The target is nonsense-mediated mRNA decay protein 2 (Upf2) from Schizosaccharomyces pombe.

Target sequence: LKKNTAFMKRCKSSLTSENYDSFIKEIKTLSLKKFIPEITAAIVEGMMKCKATKDILSSVKIVWALNLRFSTAFTGPMLANLYCALYPNPGYSLCHESYFELKQNENEVSEKDRSSHLLKVRPLLRFLIEFWLNGVVGTPEDFVSYLPSTDSNDKKFRKPWFEEQNLKKPLVVLLFNDLMDTRFGFLLLPVLTSLVRTFSCELFTTEDFEDKETLELVNRLNPVVWRTYLRKSLNSYVDKLE

Starting antibody Fv, numbered sequentially along each chain: VH: EVQLVQSGAEVKKPGASVKVSCKASGYTFTDYYIHWVRQAPGQGLEWIGYIWPYTGMTDYNEKFKGRATLTADTSTSTAYLELSSLRSEDTAVYYCARSYFMTEYWFDYWGQGTLVTVSS VL: DIVMTQSPDSLAVSLGERATINCKSSESVLYSSRRKNYLAWYQQKPGQPPKLLIYWASTRESGVPDRFSGSGSGTDFTLTISSLQAEDVAVYYCQQYYDYPTFGQGTKVEIK

Folding the sequences together gives this model.
């Protein structure tokens, strides 16, 4: 019990490459099934604190180890928590002006509040794409049943991602459509620019790769038809910046 | 075109502080990180830290934590490095350099460098 | 911290001949599932700041001549100048960005 509490505290505050071997050992040996809800919340919080690529990538391996042991019992709630952290006001895109209107219980939404949220979502967007690239998540179907109910007195929307026609689409396609939504301007341009630089090969390249193993991996995860679609969308977005 | 223009050379005594500026032009200042890297005479390159001007977020090499302070003024597109409690070992050329934000810390544009000399 | 070690420390090469610079990291900088090596190369001429040549171990930055090529994976990397020109006299640095940035000690390239 004390070992399980220490494990969850380390997930929350010490998701580092230096602790990787310790995490893997504990995942194999501790009785964690009863604490999965606490673990999924703690890991999402820990992910928000990762800054170096080494720590992000070791954390993806830690999540993969938990997925191997607990399958969808861990991965479903973890992805649902990650989605809710990205979209605290479900049903709206990060670019949508109504995101800021849903915070109207506060006096006003400031540039400081927007800046603070961008700090939190920056690493989570990286993790979501890394999880997709490593096979932790493929489509919204993988975690939709773990999302909070939308039935309330507050009129709230889920993103269209969870409608029947979108449940089997690659998650990154749906994510980048949201990031490139220009109906309310270019609020996420810095985030989009960085993600494009990091993941251009896997998301936007329509040319063949010299490395056959890389080509086979990319084609399995994000077929050329979807990379072609995303390239067109990116080109359209860039044209609108003019 | 992208330019990073730094302030002029400084001569300081041990125990003093120095503040070096880096004025950016030719791109959207808030879309990129500004890093600081130094090079002692005849030595290699040593990373100090970065700032993301949009949010003011910083991170530092542990060696410089407590002595280095990175700031940015978005109204003038200028980044600053302040280094306190100077020692003779801090004598170096100090560079600002640009990277994409997130975790991809390679540096596509560099300032011309600022020589800081610490001597008694 | 990931330590970057270059060899040789200095290199003299005749004009038009091949120059080869090696860089070794103390830990792998390869993300194997994406097959990405988190490594960059810089050129620094006397009195100038470093200039980016290569990122992702083998991708040339825009405007860098074809004679510069990068190769290697994991912990062992090579910068090759296929036909050395007079303007290539400089110190060359490797740099990893798998963790917080660290640089090799540099390799000085001279005309023989």
């Amino acid at each position: 019990l004390k070992k399980n509490t220490a494990f969850m505290k380390r997930c929350k505050s010490s998701l580092t490459s230096e602790n990787y071997d310790s995490f893997i050992k504990e995942i194999k040996t501790l009785s964690l099934k009863k604490f999965i809800p606490e673990i999924t919340a703690a890991i999402v919080e820990g992910m928000m604190k990762c800054k170096a690529t080494k720590d992000i990538l070791s954390s993806v391996k830690i999540v993969w180890a938990l997925n191997l042991r607990f399958s969808t019992a861990f991965t479903g709630p973890m992805l649902a928590n990650l989605y809710c952290a990205l979209y605290p006001n479900p049903g709206y895109s990060l670019c949508h002006e109504s995101y800021f209107e849903l915070k109207q219980n506060e006096n006003e939404v400031s540039e400081k509040d927007r800046s603070s949220h961008l700090l939190k979502v920056r690493p989570l967007l990286r993790f979501l794409i890394e999880f997709w690239l490593n096979g932790v998540v493929g489509t919204p179907e993988d975690f939709v049943s773990y999302l909070p109910s939308t039935d309330s007195n507050d009129k709230k929307f889920r993103k269209p991602w969870f409608e029947e026609q979108n449940l089997k689409k690659p998650l990154v396609v749906l994510l980048f459509n949201d990031l490139m939504d220009t109906r309310f301007g270019f609020l996420l341009l810095p985030v989009l620019t960085s993600l494009v630089r990091t993941f251009s090969c896997e998301l936007f390249t329509t040319e063949d790769f010299e490395d056959k193993e890389t080509l086979e991996l990319v084609n399995r995860l994000n077929p050329v038809v979807w990379r072609t679609y995303l390239r067109k969308s990116l080109n359209s977005y860039v044209d609108k910046l003019e | 075109e992208v330019q990073l223009v730094q302030s002029g050379a400084e001569v300081k005594k041990p125990g003093a502080s120095v503040k070096v500026s880096c004025k950016a032009s030719g791109y959207t200042f808030t879309d990129y990180y500004i890093h600081w890297v130094r090079q002692a005479p005849g030595q290699g390159l040593e990373w100090i830290g970065y700032i993301w001007p949009y949010t003011g977020m910083t991170d530092y090499n542990e060696k410089f934590k407590g002595r280095a302070t990175l700031t940015a003024d978005t109204s003038t597109s200028t980044a600053y490095l302040e280094l306190s409690s100077l020692r003779s070992e801090d004598t170096a050329v100090y560079y600002c350099a640009r990277s994409y934000f997130m975790t991809e810390y390679w540096f596509d544009y560099w300032g011309q460098g600022t020589l800081v000399t610490v001597s008694s | 911290d990931i330590v970057m070690t270059q060899s040789p420390d200095s290199l003299a090469v005749s004009l038009g001949e091949r120059a080869t610079i090696n860089c070794k990291s103390s830990e792998s900088v390869l993300y194997s599932s994406r097959r990405k090596n988190y490594l960059a190369w810089y050129q620094q001429k006397p009195g100038q700041p470093p200039k980016l040549l290569i990122y992702w171990a083998s991708t040339r930055e825009s405007g860098v001549p074809d004679r510069f090529s990068g190769s290697g994976s994991g912990t062992d990397f090579t910068l090759t100048i296929s036909s050395l020109q007079a303007e290539d006299v400089a110190v060359y640095y490797c740099q990893q960005y798998y963790d917080y940035p660290t640089f090799g000690q540099g390799t000085k390239v001279e005309i023989k």

Every structure and outcome here is a computed prediction, with nothing measured in a lab.

## Heavy-chain Y105Q, light-chain Y38A

The starting design is our template. What happens if it gives up two tyrosines, through heavy-chain Y105Q/light-chain Y38A?

Result: The mutant is predicted to bind more weakly, and the template stays. The edits remove rings from CDR-H3 and CDR-L1, but neither design is placed reliably on the target, so contacts cannot explain why.

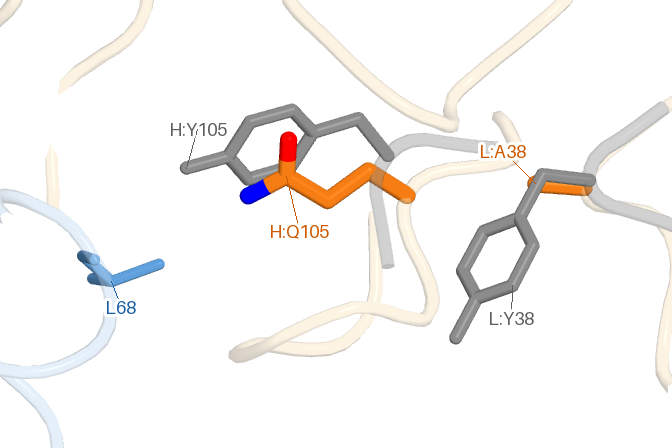
Light-chain Y38A/heavy-chain Y105Q with target L68, the old binder overlaid on the new pose (old side chains gray, new ones orange, target blue). Each close-up shows one of several predicted models, with close polar atoms joined by dashes; the text goes by what most predictions agree on, which may be fewer bonds.

## Heavy-chain M102Y

How does an aromatic ring fare in place of CDR-H3's flexible methionine, with heavy-chain M102Y?

Result: Predicted affinity decreases, and the edit is dropped. The binding geometry remains too uncertain to interpret.

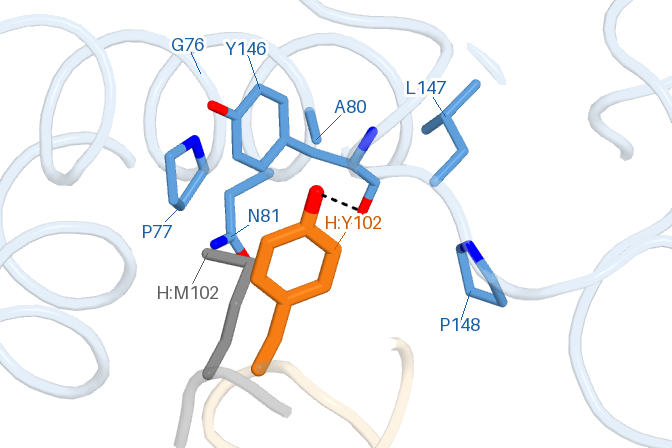
Heavy-chain M102Y with target residues including P77, A80 and Y146, the old binder overlaid on the new pose.

## Heavy-chain M102Y, light-chain Y98I

And if that tyrosine comes with a CDR-L3 change, as heavy-chain M102Y/light-chain Y98I?

Result: This mutant probably scores below the template, which is retained. Again there is no dependable interface from which to read a cause.

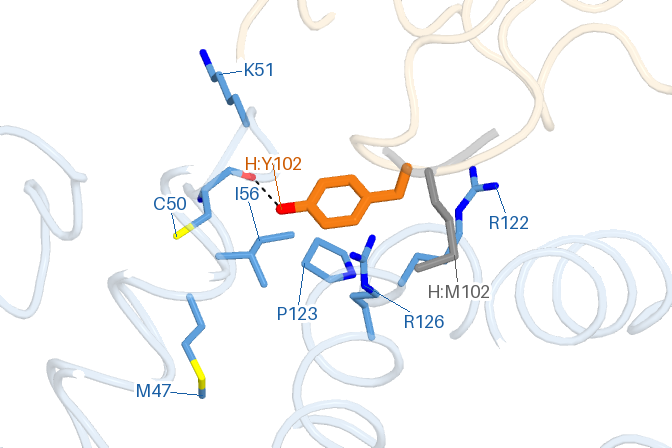
Heavy-chain M102Y with target residues including K51, R122 and R126.

## Heavy-chain M102F/W106Y

What do you expect from heavy-chain M102F/W106Y, which adds one ring to CDR-H3 and shrinks another?

Result: The mutant is predicted to bind far more tightly and becomes the template. A well-defined interface appears. Heavy-chain F102 nestles against target C50, K51, I56, R122, P123 and R126, while heavy-chain Y106 hydrogen-bonds to target R197.

Lysine and arginine have long hydrocarbon stems that plausibly suit a nonpolar ring, and tyrosine offers arginine a hydroxyl that tryptophan lacks. Since the edits arrive together, neither can take sole credit.

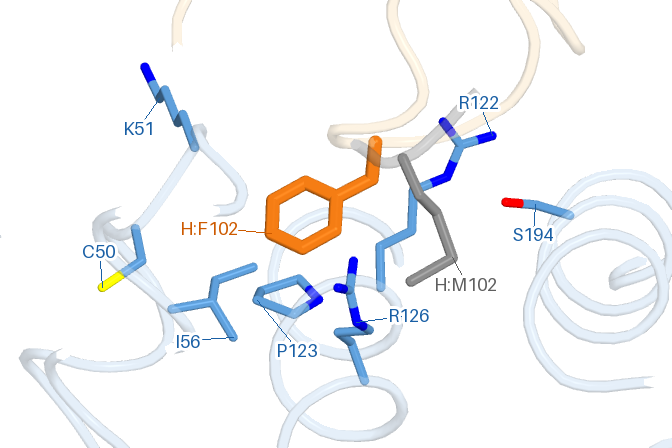
Heavy-chain M102F with target residues including C50, I56, R122 and R126.

## Light-chain Y38N

What follows when light-chain Y38N puts a small amide in CDR-L1?

Result: The edit is predicted to be tolerated, with no clear gain, and is not kept. The tyrosine rests against target T53 and hydrogen-bonds to target R126, whereas asparagine only grazes T53. Light-chain Y31 takes over both interactions, which may cushion the loss, although heavy-chain hydrogen bonds to target R197 and T198 also disappear.

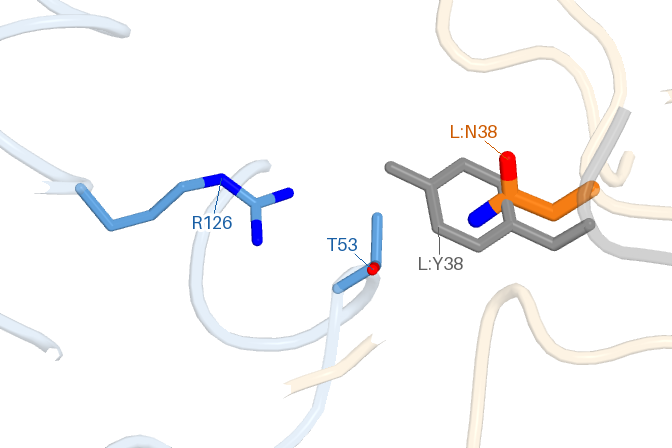
Light-chain Y38N with target T53 and R126.

## Heavy-chain F102T/Y106W

Suppose CDR-H3 takes a small polar residue and a larger ring, through heavy-chain F102T/Y106W. Which way does the prediction move?

Result: Predicted affinity decreases sharply, so the template stands. The antibody no longer has a reliable placement. Threonine probably cannot cover phenylalanine's patch around target I56 and R122, and tryptophan lacks the hydroxyl for target R197. Either edit, or both, could be responsible.

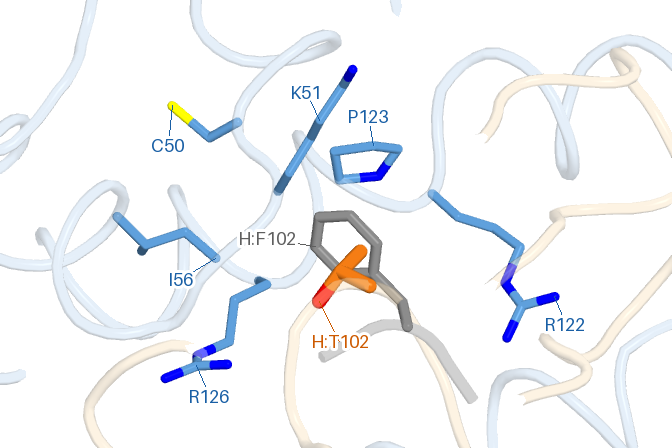
Heavy-chain F102T with target residues including I56, R122 and R126.

## Heavy-chain Y106W, light-chain E27Q

What if the phenylalanine stays and we make heavy-chain Y106W/light-chain E27Q?

Result: The mutant scores far below the template and is set aside. In the template, heavy-chain Y106 hydrogen-bonds to target R197, and light-chain E27 in CDR-L1 forms a salt bridge with target K54. Neutral glutamine cannot supply that charge pair, but the mutant's geometry is uncertain and the two effects cannot be separated.

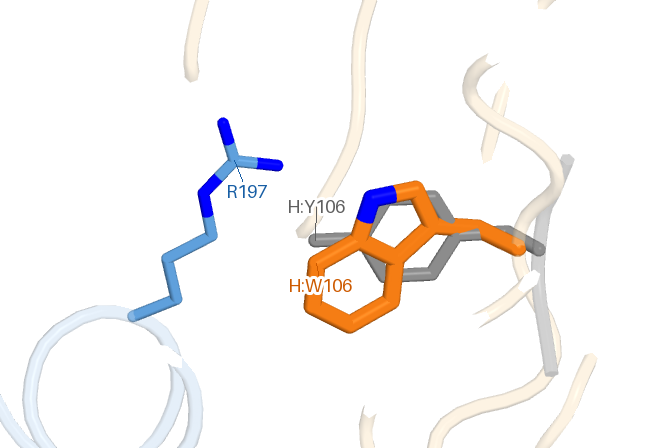
Heavy-chain Y106W with target R197.

## Heavy-chain Y106W, light-chain Y31F

Heavy-chain Y106W/light-chain Y31F keeps both positions aromatic but removes their hydroxyls. Does it matter?

Result: The pair is predicted to be severely damaging, and neither edit is kept. The template's light-chain Y31, in CDR-L1, touches target L57 and E130 and hydrogen-bonds to E130 and N134. Phenylalanine's side chain cannot make those bonds, and the mutant has no trustworthy pose.

All three mutants carrying heavy-chain Y106W fall steeply. That suggests tyrosine matters there, though the edit is never tested alone.

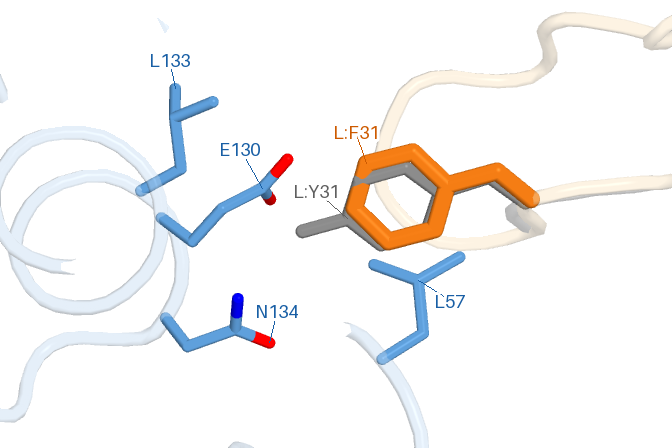
Light-chain Y31F with target L57, E130, L133 and N134.

## Heavy-chain M57S

Turning to CDR-H2, what does a shorter side chain do in heavy-chain M57S?

Result: Predicted affinity is about the same, and the template is unchanged. Methionine lies against target K51 and L119, which serine scarcely reaches. That packing may contribute little, or accompanying shifts in CDR-H3 contacts may offset its loss.

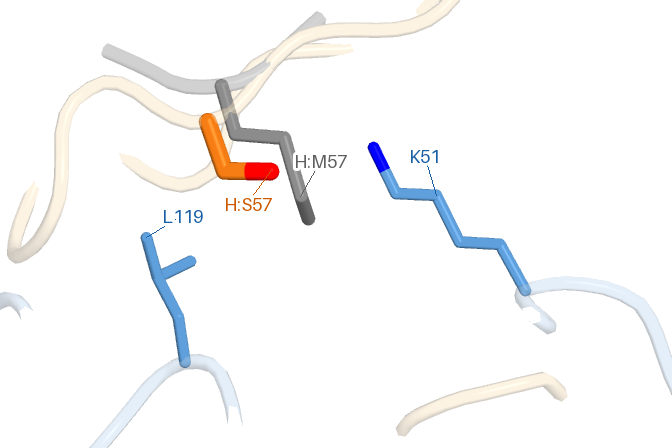
Heavy-chain M57S with target K51 and L119.

## Heavy-chain M57D

How about a negative charge at the same position, heavy-chain M57D?

Result: Predicted affinity increases, and this mutant is the new template. Aspartate keeps contact with target L119 and forms a salt bridge with target K51. The backbone of heavy-chain T58 also gains a hydrogen bond to that lysine, while heavy-chain F102 loses contact with target R126. Because serine makes little difference, charge pairing is a likelier explanation than smaller size.

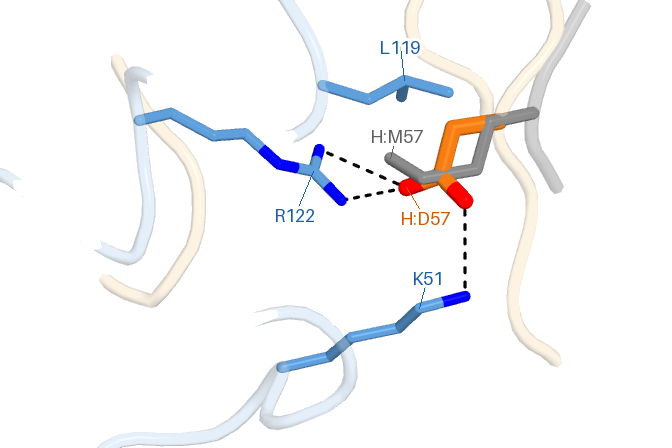
Heavy-chain M57D with target K51, L119 and R122.

## Heavy-chain Y33N

In CDR-H1, heavy-chain Y33N trades a bulky ring for a compact amide. What is your guess?

Result: The edit is predicted to be strongly advantageous and joins the template. Both residues hydrogen-bond to target R122, so that contact alone does not explain the gain.

The smaller residue may let nearby loops settle differently. Heavy-chain Y32 now meets target P190, and heavy-chain Y100 touches target S194 and hydrogen-bonds to target R197, although heavy-chain F101 and F102 give up some packing.

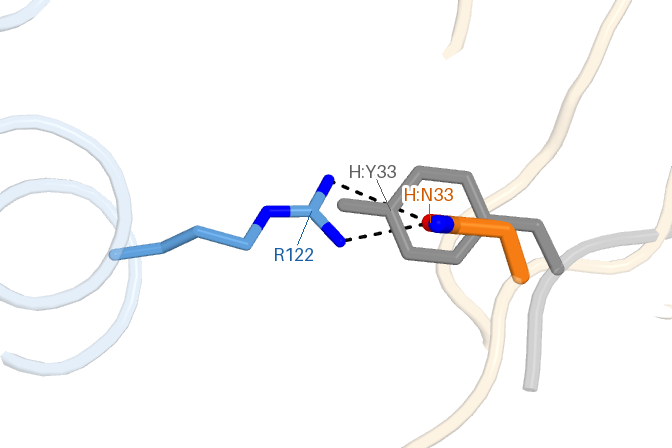
Heavy-chain Y33N with target R122.

## Heavy-chain W52L

What happens when heavy-chain W52L replaces the CDR-H2 tryptophan with an aliphatic side chain?

Result: The mutant scores about level with the template and is not adopted. Tryptophan covers target L118, L119 and R122, while leucine merely brushes R122. New hydrogen bonds may compensate, from heavy-chain Y50 to target R122 and from the heavy-chain Y54 backbone to target S115.

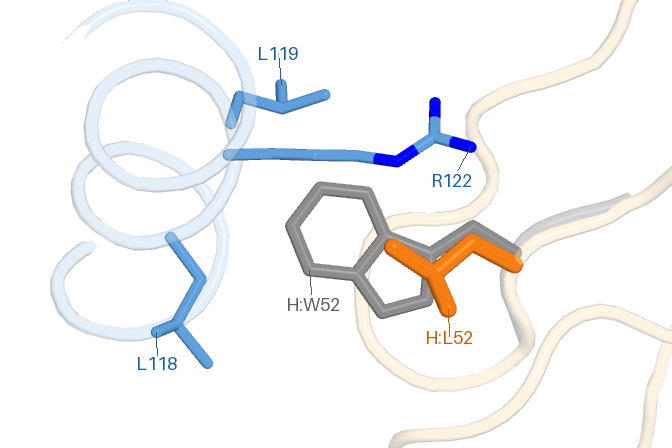
Heavy-chain W52L with target L118, L119 and R122.

## Heavy-chain W52F

Does a smaller aromatic, heavy-chain W52F, behave differently?

Result: Predicted affinity hardly moves, so tryptophan stays. Phenylalanine still reaches target L119 and R122 but loses L118, and heavy-chain Y54 switches its hydrogen bond from target E111 to S116. This position seems to accept hydrophobic residues of several sizes.

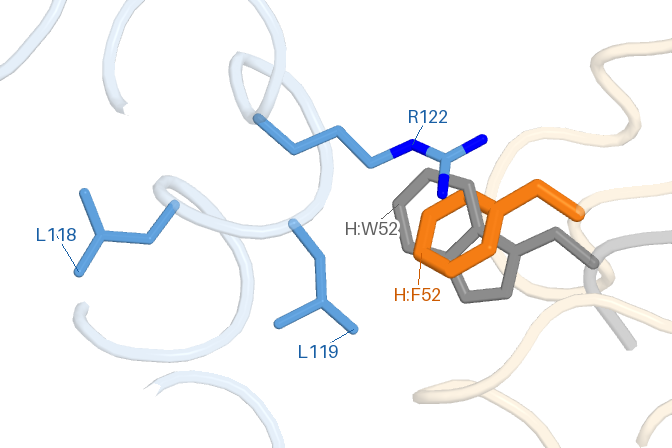
Heavy-chain W52F with target L118, L119 and R122.

## Light-chain Y98D

Light-chain Y98D places an acid in CDR-L3, beside target K54. How will it fare?

Result: The mutant is predicted to bind much more weakly and is discarded. Aspartate preserves the packing and backbone-to-backbone hydrogen bond with target K54, but forms no salt bridge and loses tyrosine's contact with target L57. Farther away, heavy-chain N33 loses its hydrogen bond to target R122. Replacing a ring with a charge beside leucine is a plausible cause of the drop.

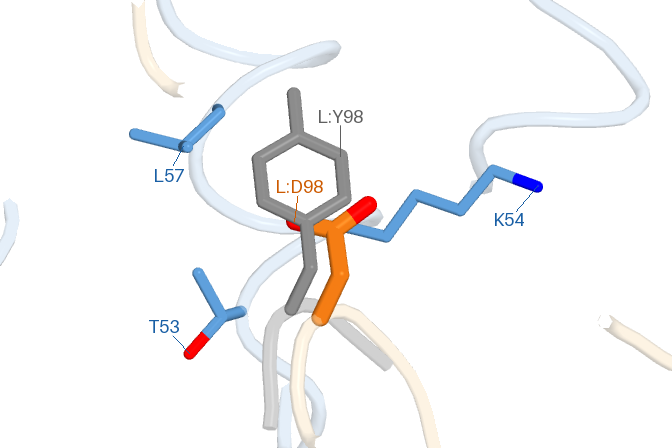
Light-chain Y98D with target T53, K54 and L57.

## What the predictions favor

The best design carries heavy-chain Y33N/M57D/M102F/W106Y and is predicted to bind far more tightly than the start.

Final sequence: VH: EVQLVQSGAEVKKPGASVKVSCKASGYTFTDYNIHWVRQAPGQGLEWIGYIWPYTGDTDYNEKFKGRATLTADTSTSTAYLELSSLRSEDTAVYYCARSYFFTEYYFDYWGQGTLVTVSS VL: DIVMTQSPDSLAVSLGERATINCKSSESVLYSSRRKNYLAWYQQKPGQPPKLLIYWASTRESGVPDRFSGSGSGTDFTLTISSLQAEDVAVYYCQQYYDYPTFGQGTKVEIK

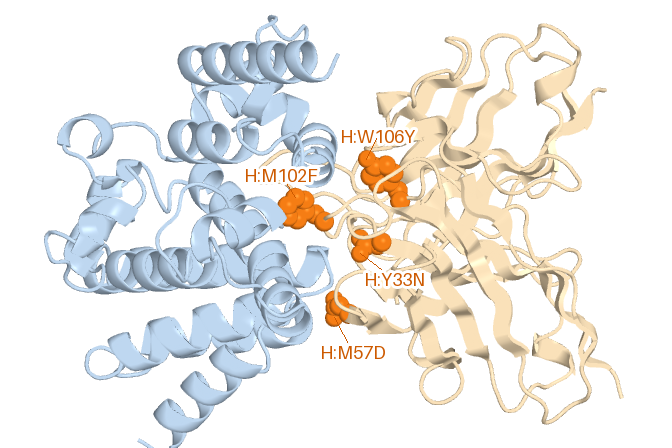
The final complex, with the target pale blue, the binder pale orange and side chains that differ from the start as orange spheres.

In CDR-H3, the predictions favor heavy-chain F102 and Y106 together. In the final model, the nonpolar ring lies among target R122, L125, R126, V191, S194 and L195, and the tyrosine hydrogen-bonds to target R197. They also favor a compact amide at heavy-chain 33, bonding to target R122, and an acid at heavy-chain 57, which ends up paired with both target K51 and R122. At light-chain 98, they prefer tyrosine against target L57.

Heavy-chain 52 accepts leucine or phenylalanine, and light-chain 38 accepts asparagine. Light-chain E27 and Y31 are prudent to keep, though neither is tested alone. The predictions argue against aspartate at light-chain 98 and, on the evidence of paired edits, tryptophan at heavy-chain 106 and threonine at heavy-chain 102. Tyrosine at heavy-chain 102 is also disfavored in the starting design. An added acid appears to suit this target where it forms a salt bridge while preserving the neighboring hydrophobic contact.